# Editing a minibinder against a gamma-glutamylcyclotransferase

Target, a glutathione-specific gamma-glutamylcyclotransferase from Pseudomonadota: MDFKQKDIWVFAYGSLLWNPGFSYVDSNAALLRGYHRSLCIYSHRYRGTPNLPGLVVGLDNGGSCRGVAYKVPAASASQVLRSIDRREILYNVYTRKNLRVKLYEKGTIGRSVMAFTYVANRKDPQYASKINIEEKIKLIKQGKGSMGSSIDYVKKTVQFLDHIGLPDTNLEVFLSLLLSNERK

Starting 93-residue minibinder: MEIEVLERTEDKIKLRVRSDEGEVYTVTARRLENPDSGEVKIFVTVKDEEGGLRVVNIPAEGVSESYVRAQVRALSKYLSVDELMKLVRRLRR

Predicted starting complex, target first:
């Protein structure tokens, strides 16, 4: 026979935040500890080429990340997870995890829920392991792909997060360094 | 409930909302570009004085008004659905 579905939460920090692509009944700013937003994924098509890659955002080990947790009703939970999995873990660049996040909501500050999210697969060749800040700057400066430059992607990402009230200090610092080097 | 327009541009409407109970919220509706694709969407955020933040995002086109109503309903405790629809409609045109 069947099993009962439950409402689920999806934690969005990047592409799912820009465009969830699914219906939800609630959305809250949320904190994920243990992972941070990082330019840790090579871009070989949209923000770079195979010969001159750029970088895009993934969720990497360490620190914390402020994003949005979306509540998906039980009736659509399985369909939504399958849809997100198809779009996020194609070719194993990301791995789905079910992680604890702390919700920011009036009257229940600090309430925790388990949320599905998509962290960088550190075993995948597209994960930019062991690159330092200067190497990241080089990759971002060189990357130009079918959706535009890697520099433009970083600028728009920082601006987007600031405008929705979820500023990312680490990315802001990186952008400042990037723009300083751009002017040289 | 009292509503004060703090800012209005082609791409952004920012309101201060005071509930009958005296709670104050900042409601911002804004057109924002998707950093991946460049597609413009409408984001509605509600920020309270205690640091709580809720975020709803709406396609700028290609969805029915009933879909938009369903999405903004998540914010209905802060501003009526009719008022939220007014904000979204101004930014969708």
């Amino acid at each position: 026979m069947d099993f009962k579905q439950k409402d689920i939460w999806v934690f969005a920090y990047g592409s799912l935040l820009w465009n969830p692509g699914f219906s939800y009944v609630d959305s809250n700013a949320a904190l994920l500890r243990g992972y941070h937003r990082s330019l840790c994924i090579y871009s070989h098509r949209y923000r770079g080429t195979p010969n001159l890659p750029g970088l895009v955002v993934g969720l990497d080990n360490g620190g914390s990340c402020r994003g949005v947790a979306y509540k998906v009703p039980a009736a659509s939970a399985s369909q939504v997870l399958r849809s997100i999995d198809r779009r996020e873990i194609l070719y194993n660049v990301y791995t789905r995890k079910n992680l604890r996040v702390k919700l920011y909501e009036k009257g229940t500050i600090g309430r925790s829920v388990m949320a599905f999210t998509y962290v960088a697969n550190r075993k995948d060749p597209q994960y930019a392991s062991k690159i330092n800040i200067e190497e990241k700057i080089k990759l971002i400066k060189q990357g130009k792909g079918s959706m535009g430059s890697s520099i433009d992607y970083v600028k728009k990402t920082v601006q987007f997060l600031d405008h929705i009230g979820l500023p990312d200090t680490n990315l802001e610092v990186f952008l400042s360094l990037l723009l300083s080097n751009e002017r040289k | 409930m009292e509503i004060e327009v703090l800012e209005r541009t082609e791409d952004k409407i920012k309101l201060r909302v005071r509930s009958d109970e005296g709670e104050v919220y900042t409601v911002t509706a804004r057109r924002l570009e998707n950093p991946d694709s460049g597609e413009v969407k409408i984001f509605v955020t509600v920020k309270d004085e205690e640091g709580g933040l809720r975020v709803v995002n709406i396609p700028a086109e290609g969805v029915s008004e009933s879909y938009v109503r369903a999405q903004v309903r998540a914010l209905s405790k802060y501003l009526s659905v009719d008022e939220l629809m007014k904000l979204v409609r101004r930014l969708r045109r």

Binder strands and a loop cover a hydrophobic target patch around W18, F160 and I164, and run alongside the target strand bearing D26 to A29. Every structure and outcome here is a prediction, with no measurement behind it.

## 1. R54K and V55I

Binder R54 forms a salt bridge with target D26, and binder V55 touches target V68. The predicted consequence is stronger binding, so both edits stay. Lysine keeps the bridge and adds target E105 and N28, while isoleucine preserves valine's contacts. The wider polar network may explain the gain.

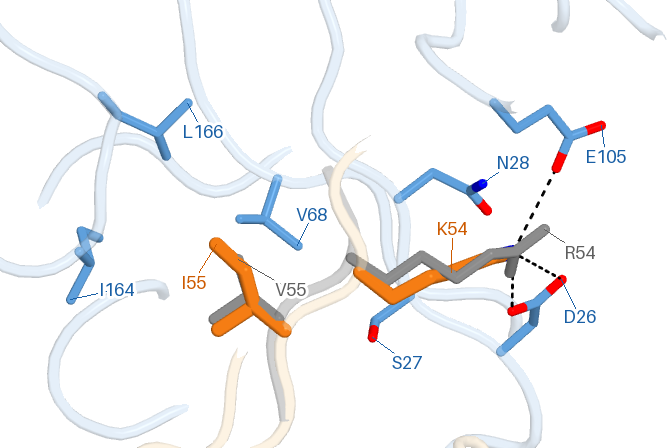
V55I and R54K near target D26, N28, V68 and E105, with old side chains gray, new ones orange and target residues blue. Throughout, dashed lines are the polar contacts of just the one model drawn; the text follows the consensus of the predictions, so the two can differ.

## 2. L32F and G52F

Binder L32 rests against target F160 and H163; binder G52 grazes target Y104 and E105. The short version: likely much worse binding. F52 reaches target N28, A29 and V68, but F32 trades H163 for Q159, and binder N34 and P35 lose contacts. The added bulk may dislodge the loop.

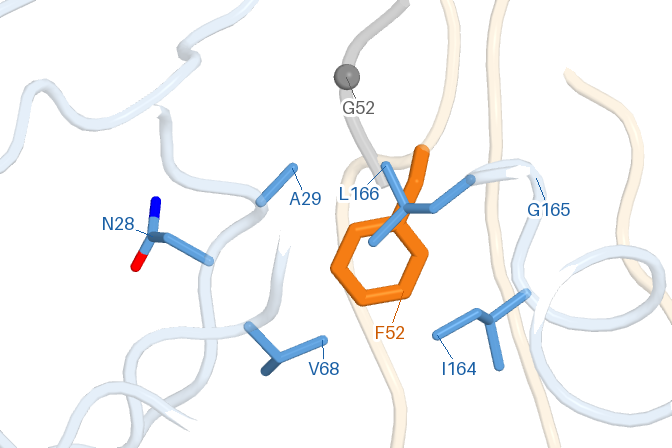
G52F near target N28, A29 and V68, with the old binder overlaid on the new pose.

## 3. L32F and N57R

Binder L32 again changes, now with N57, which meets target P20 and Y24. In silico, affinity should fall sharply. R57 hydrogen-bonds to target L17, Y24 and Y70, yet the losses at binder N34 and P35 recur, casting suspicion on the shared phenylalanine.

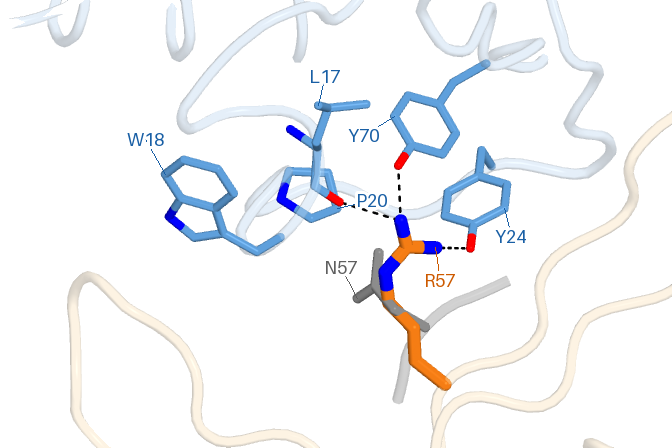
N57R among target L17, Y24 and Y70.

## 4. R30Q and G52Y

Binder R30 lies against target H163, and G52 offers little contact. In the model, association seems to deteriorate. Q30 keeps H163 and Y52 reaches target E105 and K106, so the contacts leave the decline unexplained.

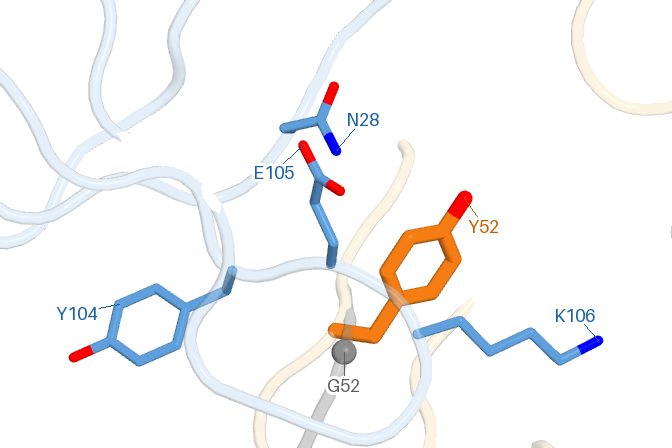
G52Y beside target E105 and K106.

## 5. P35A and N57L

Binder P35 nestles among target W18, K156, T157 and F160, while N57 sits by target P20 and Y24. These edits are predicted to weaken binding greatly, and no reliable docking arrangement emerges. Alanine plausibly gives up proline's rigidity and surface, though leucine may also contribute.

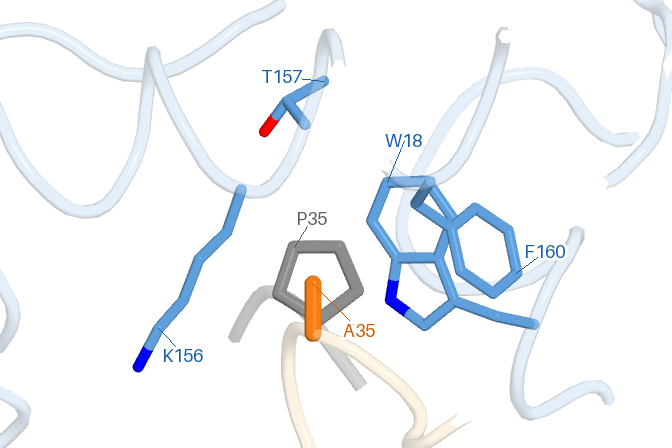
P35A with target W18, K156, T157 and F160.

## 6. N34D and F43Y

Binder N34 touches target W18, and binder F43 lies against target F160 and I164. The computed consequence is stronger binding, and both edits carry forward. D34 hydrogen-bonds to W18, while Y43 bonds to its backbone and retains F160. Adding polar anchors while keeping an aromatic ring probably suits this patch.

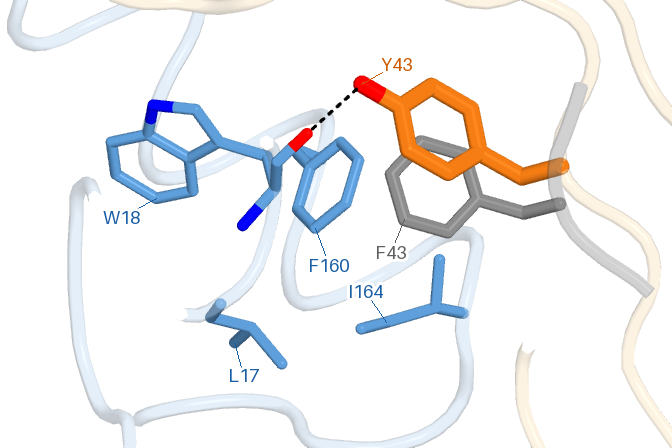
F43Y with target W18, F160 and I164.

## 7. R30K and L32I

Binder R30 now hydrogen-bonds to target H163, and L32 contacts target F160 and H163. In short, binding is likely worse. Both replacements keep their packing partners, but lysine loses the hydrogen bonds. That loss or isoleucine's different branching could be responsible.

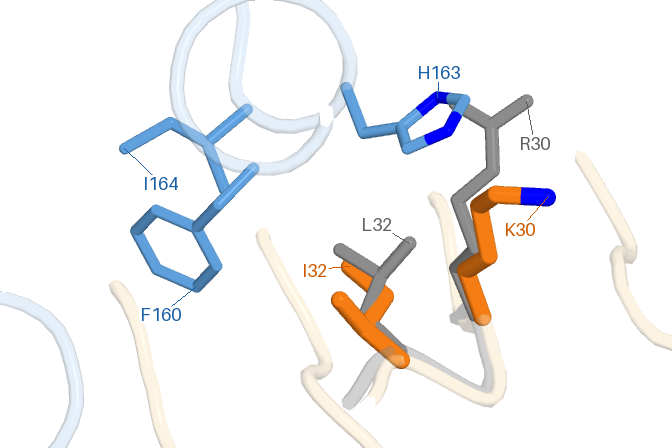
L32I and R30K facing target F160, H163 and I164.

## 8. D34Q and E50D

Binder D34 hydrogen-bonds to target W18, and binder E50 to the backbone of target G107. In silico, affinity should hardly change, and neither edit is kept. Both bonds disappear, though Q34 touches target W18 and N19. Apparently neither bond is essential.

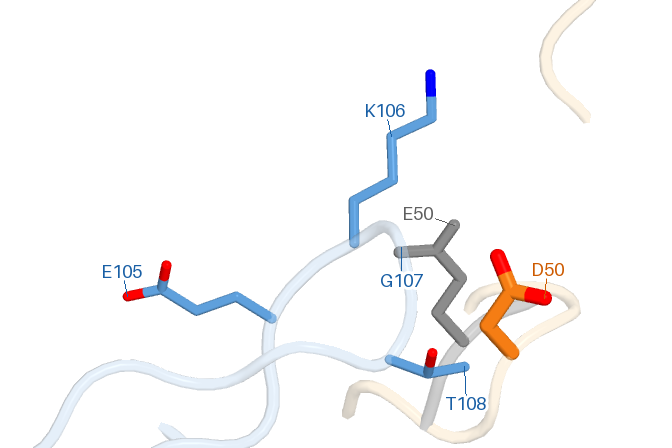
E50D near target K106 and G107.

## 9. L32M and E33L

Binder L32 sits against target F160 and H163, and E33 pairs with target K156. The modelled association seems to deteriorate badly. Methionine keeps leucine's partners, but L33 can only touch K156, and binder D34 loses its packing against target W18. The missing salt bridge is a plausible cause.

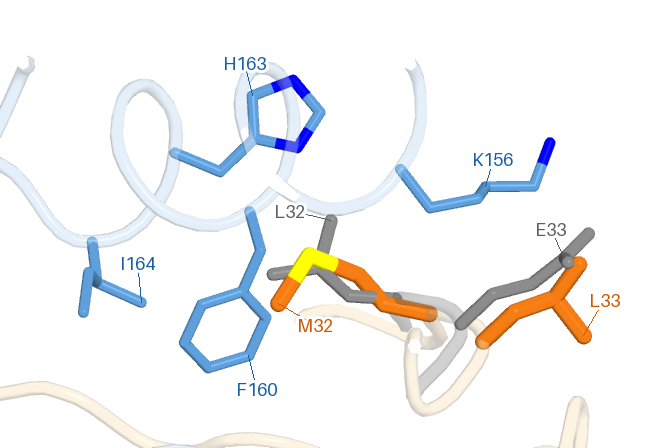
L32M and E33L against target K156, F160 and H163.

## 10. R30M and K47E

Binder R30 hydrogen-bonds to target H163, while binder K47 skims target I164 and G165. Binding is predicted to stay about the same, and the best design so far stands. M30 lies against H163 and I164, and E47 remains peripheral. Nonpolar contact may compensate for the lost bonds, so those alone may not explain step 7.

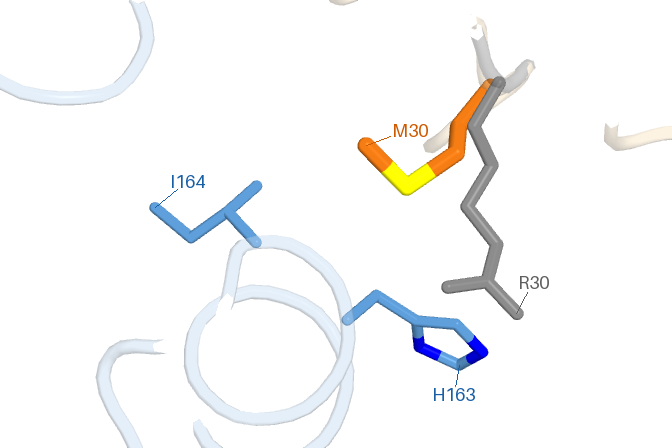
R30M beside target H163 and I164.

## 11. K41D and V56N

Binder K41 hydrogen-bonds to target N19, and V56 only brushes target Y24. The expected consequence is weaker binding. N56 gains a hydrogen bond to Y24, but D41 disengages. The loss may outweigh the gain, or asparagine may suit the strand less well than valine.

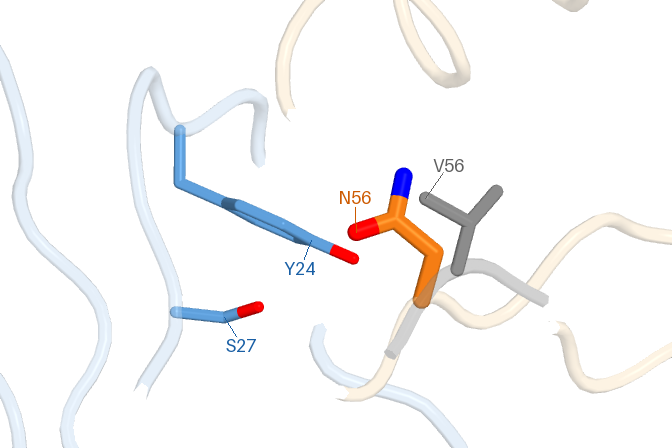
V56N near target Y24 and S27.

## 12. Y25H and N57R

Binder Y25 grazes target K106, and N57 now has only faint contact with target W18, P20 and Y24. The short version: likely better binding, and both edits are adopted. H25 has no lasting partner. R57 lies against P20 and hydrogen-bonds to target Y24, Y70 and the backbone of L17 and W18. Arginine's reach probably drives the gain, which further implicates L32F in step 3.

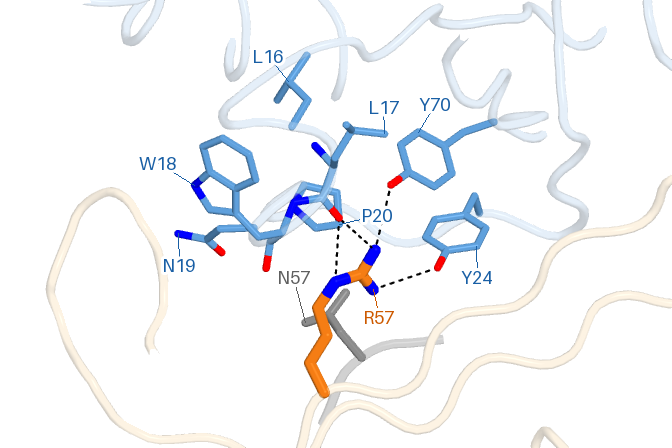
N57R among target L17, W18, P20, Y24 and Y70.

## 13. S37Q and Y43M

Binder S37 skims target M147, while Y43 contacts target F160 and H163. In silico, affinity should drop steeply. Q37 remains marginal, M43 keeps only F160, and binder D34 and T45 lose packing. The aromatic ring may support its neighbours.

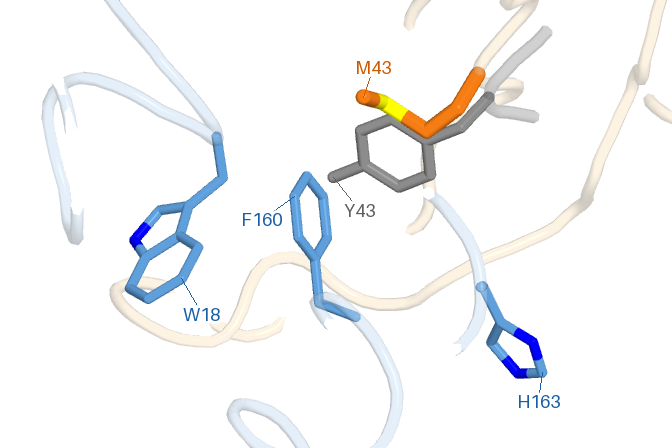
Y43M with target W18, F160 and H163.

## 14. D36H and Y43R

Binder D36 hydrogen-bonds to target W18 and, through its own backbone, to target R47; Y43 covers target F160 and H163. Predicted association seems to deteriorate severely, leaving no trustworthy pose. Arginine may be unwelcome on the hydrophobic patch, or histidine may disrupt the loop.

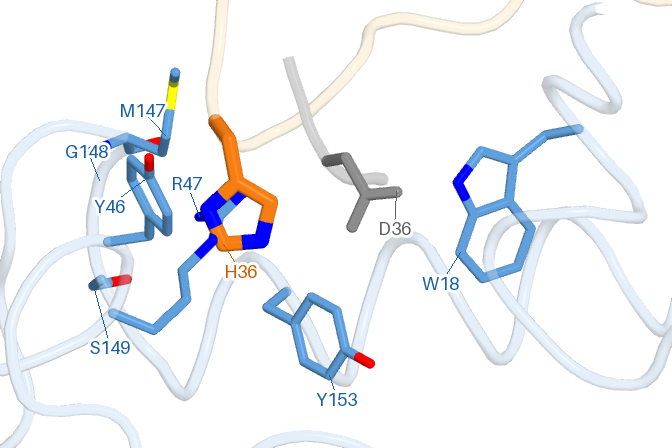
D36H near target W18 and R47, with the variant overlaid on the earlier design's pose.

## 15. L32F and R57G

Binder L32 touches target Q159, F160 and H163, and R57 holds its network around target Y24 and Y70. The pair is predicted to weaken binding greatly. Glycine abandons that network, while F32 swaps H163 for target K156 and binder Y43 also loses H163. Both edits probably cost something.

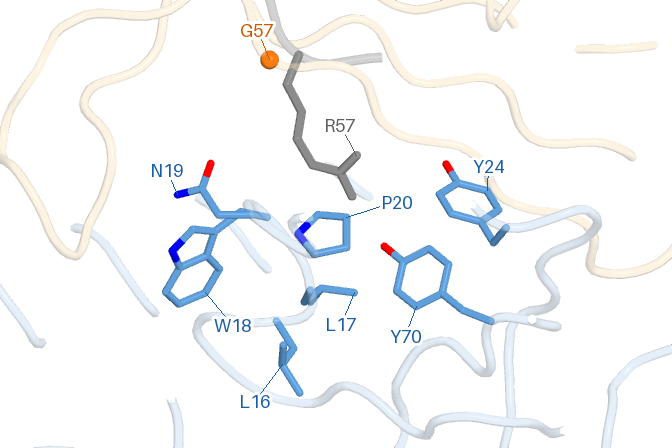
R57G with target L17, W18, Y24 and Y70.

## What this target wants

The best design overall comes from step 12. It carries Y25H, N34D, F43Y, R54K, V55I and N57R, and is predicted to bind far better than the start, with a confidently modelled interface.

Final sequence: MEIEVLERTEDKIKLRVRSDEGEVHTVTARRLEDPDSGEVKIYVTVKDEEGGLKIVRIPAEGVSESYVRAQVRALSKYLSVDELMKLVRRLRR

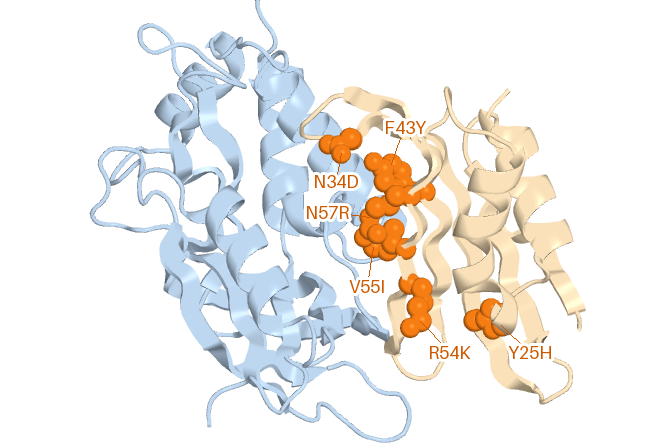
The final complex, with the target pale blue, the binder pale orange and side chains that differ from the start as orange spheres.

Because edits came in pairs, individual preferences remain inferences. Over the target's W18, F160 and H163, the predictions favor a binder with leucine at 32, proline at 35 and an aromatic ring at 43, preferably tyrosine. Along the target's strand, they favor hydrophobic binder residues at 53 and 55, with backbone hydrogen bonds from 51 and 53.

Around that core, they favor binder E33 against target K156, binder D36 against target W18, binder K54 against target D26, and a long hydrogen-bond donor, arginine, at 57 reaching target Y24 and Y70. Binder positions 30, 34, 47 and 50 tolerate some substitutions.

The predictions argue against replacing binder L32, putting large rings at 52, removing the ring at 43, or disturbing P35 and D36. Extra contacts alone are a poor guide, since several variants gain them and still have weaker predicted binding.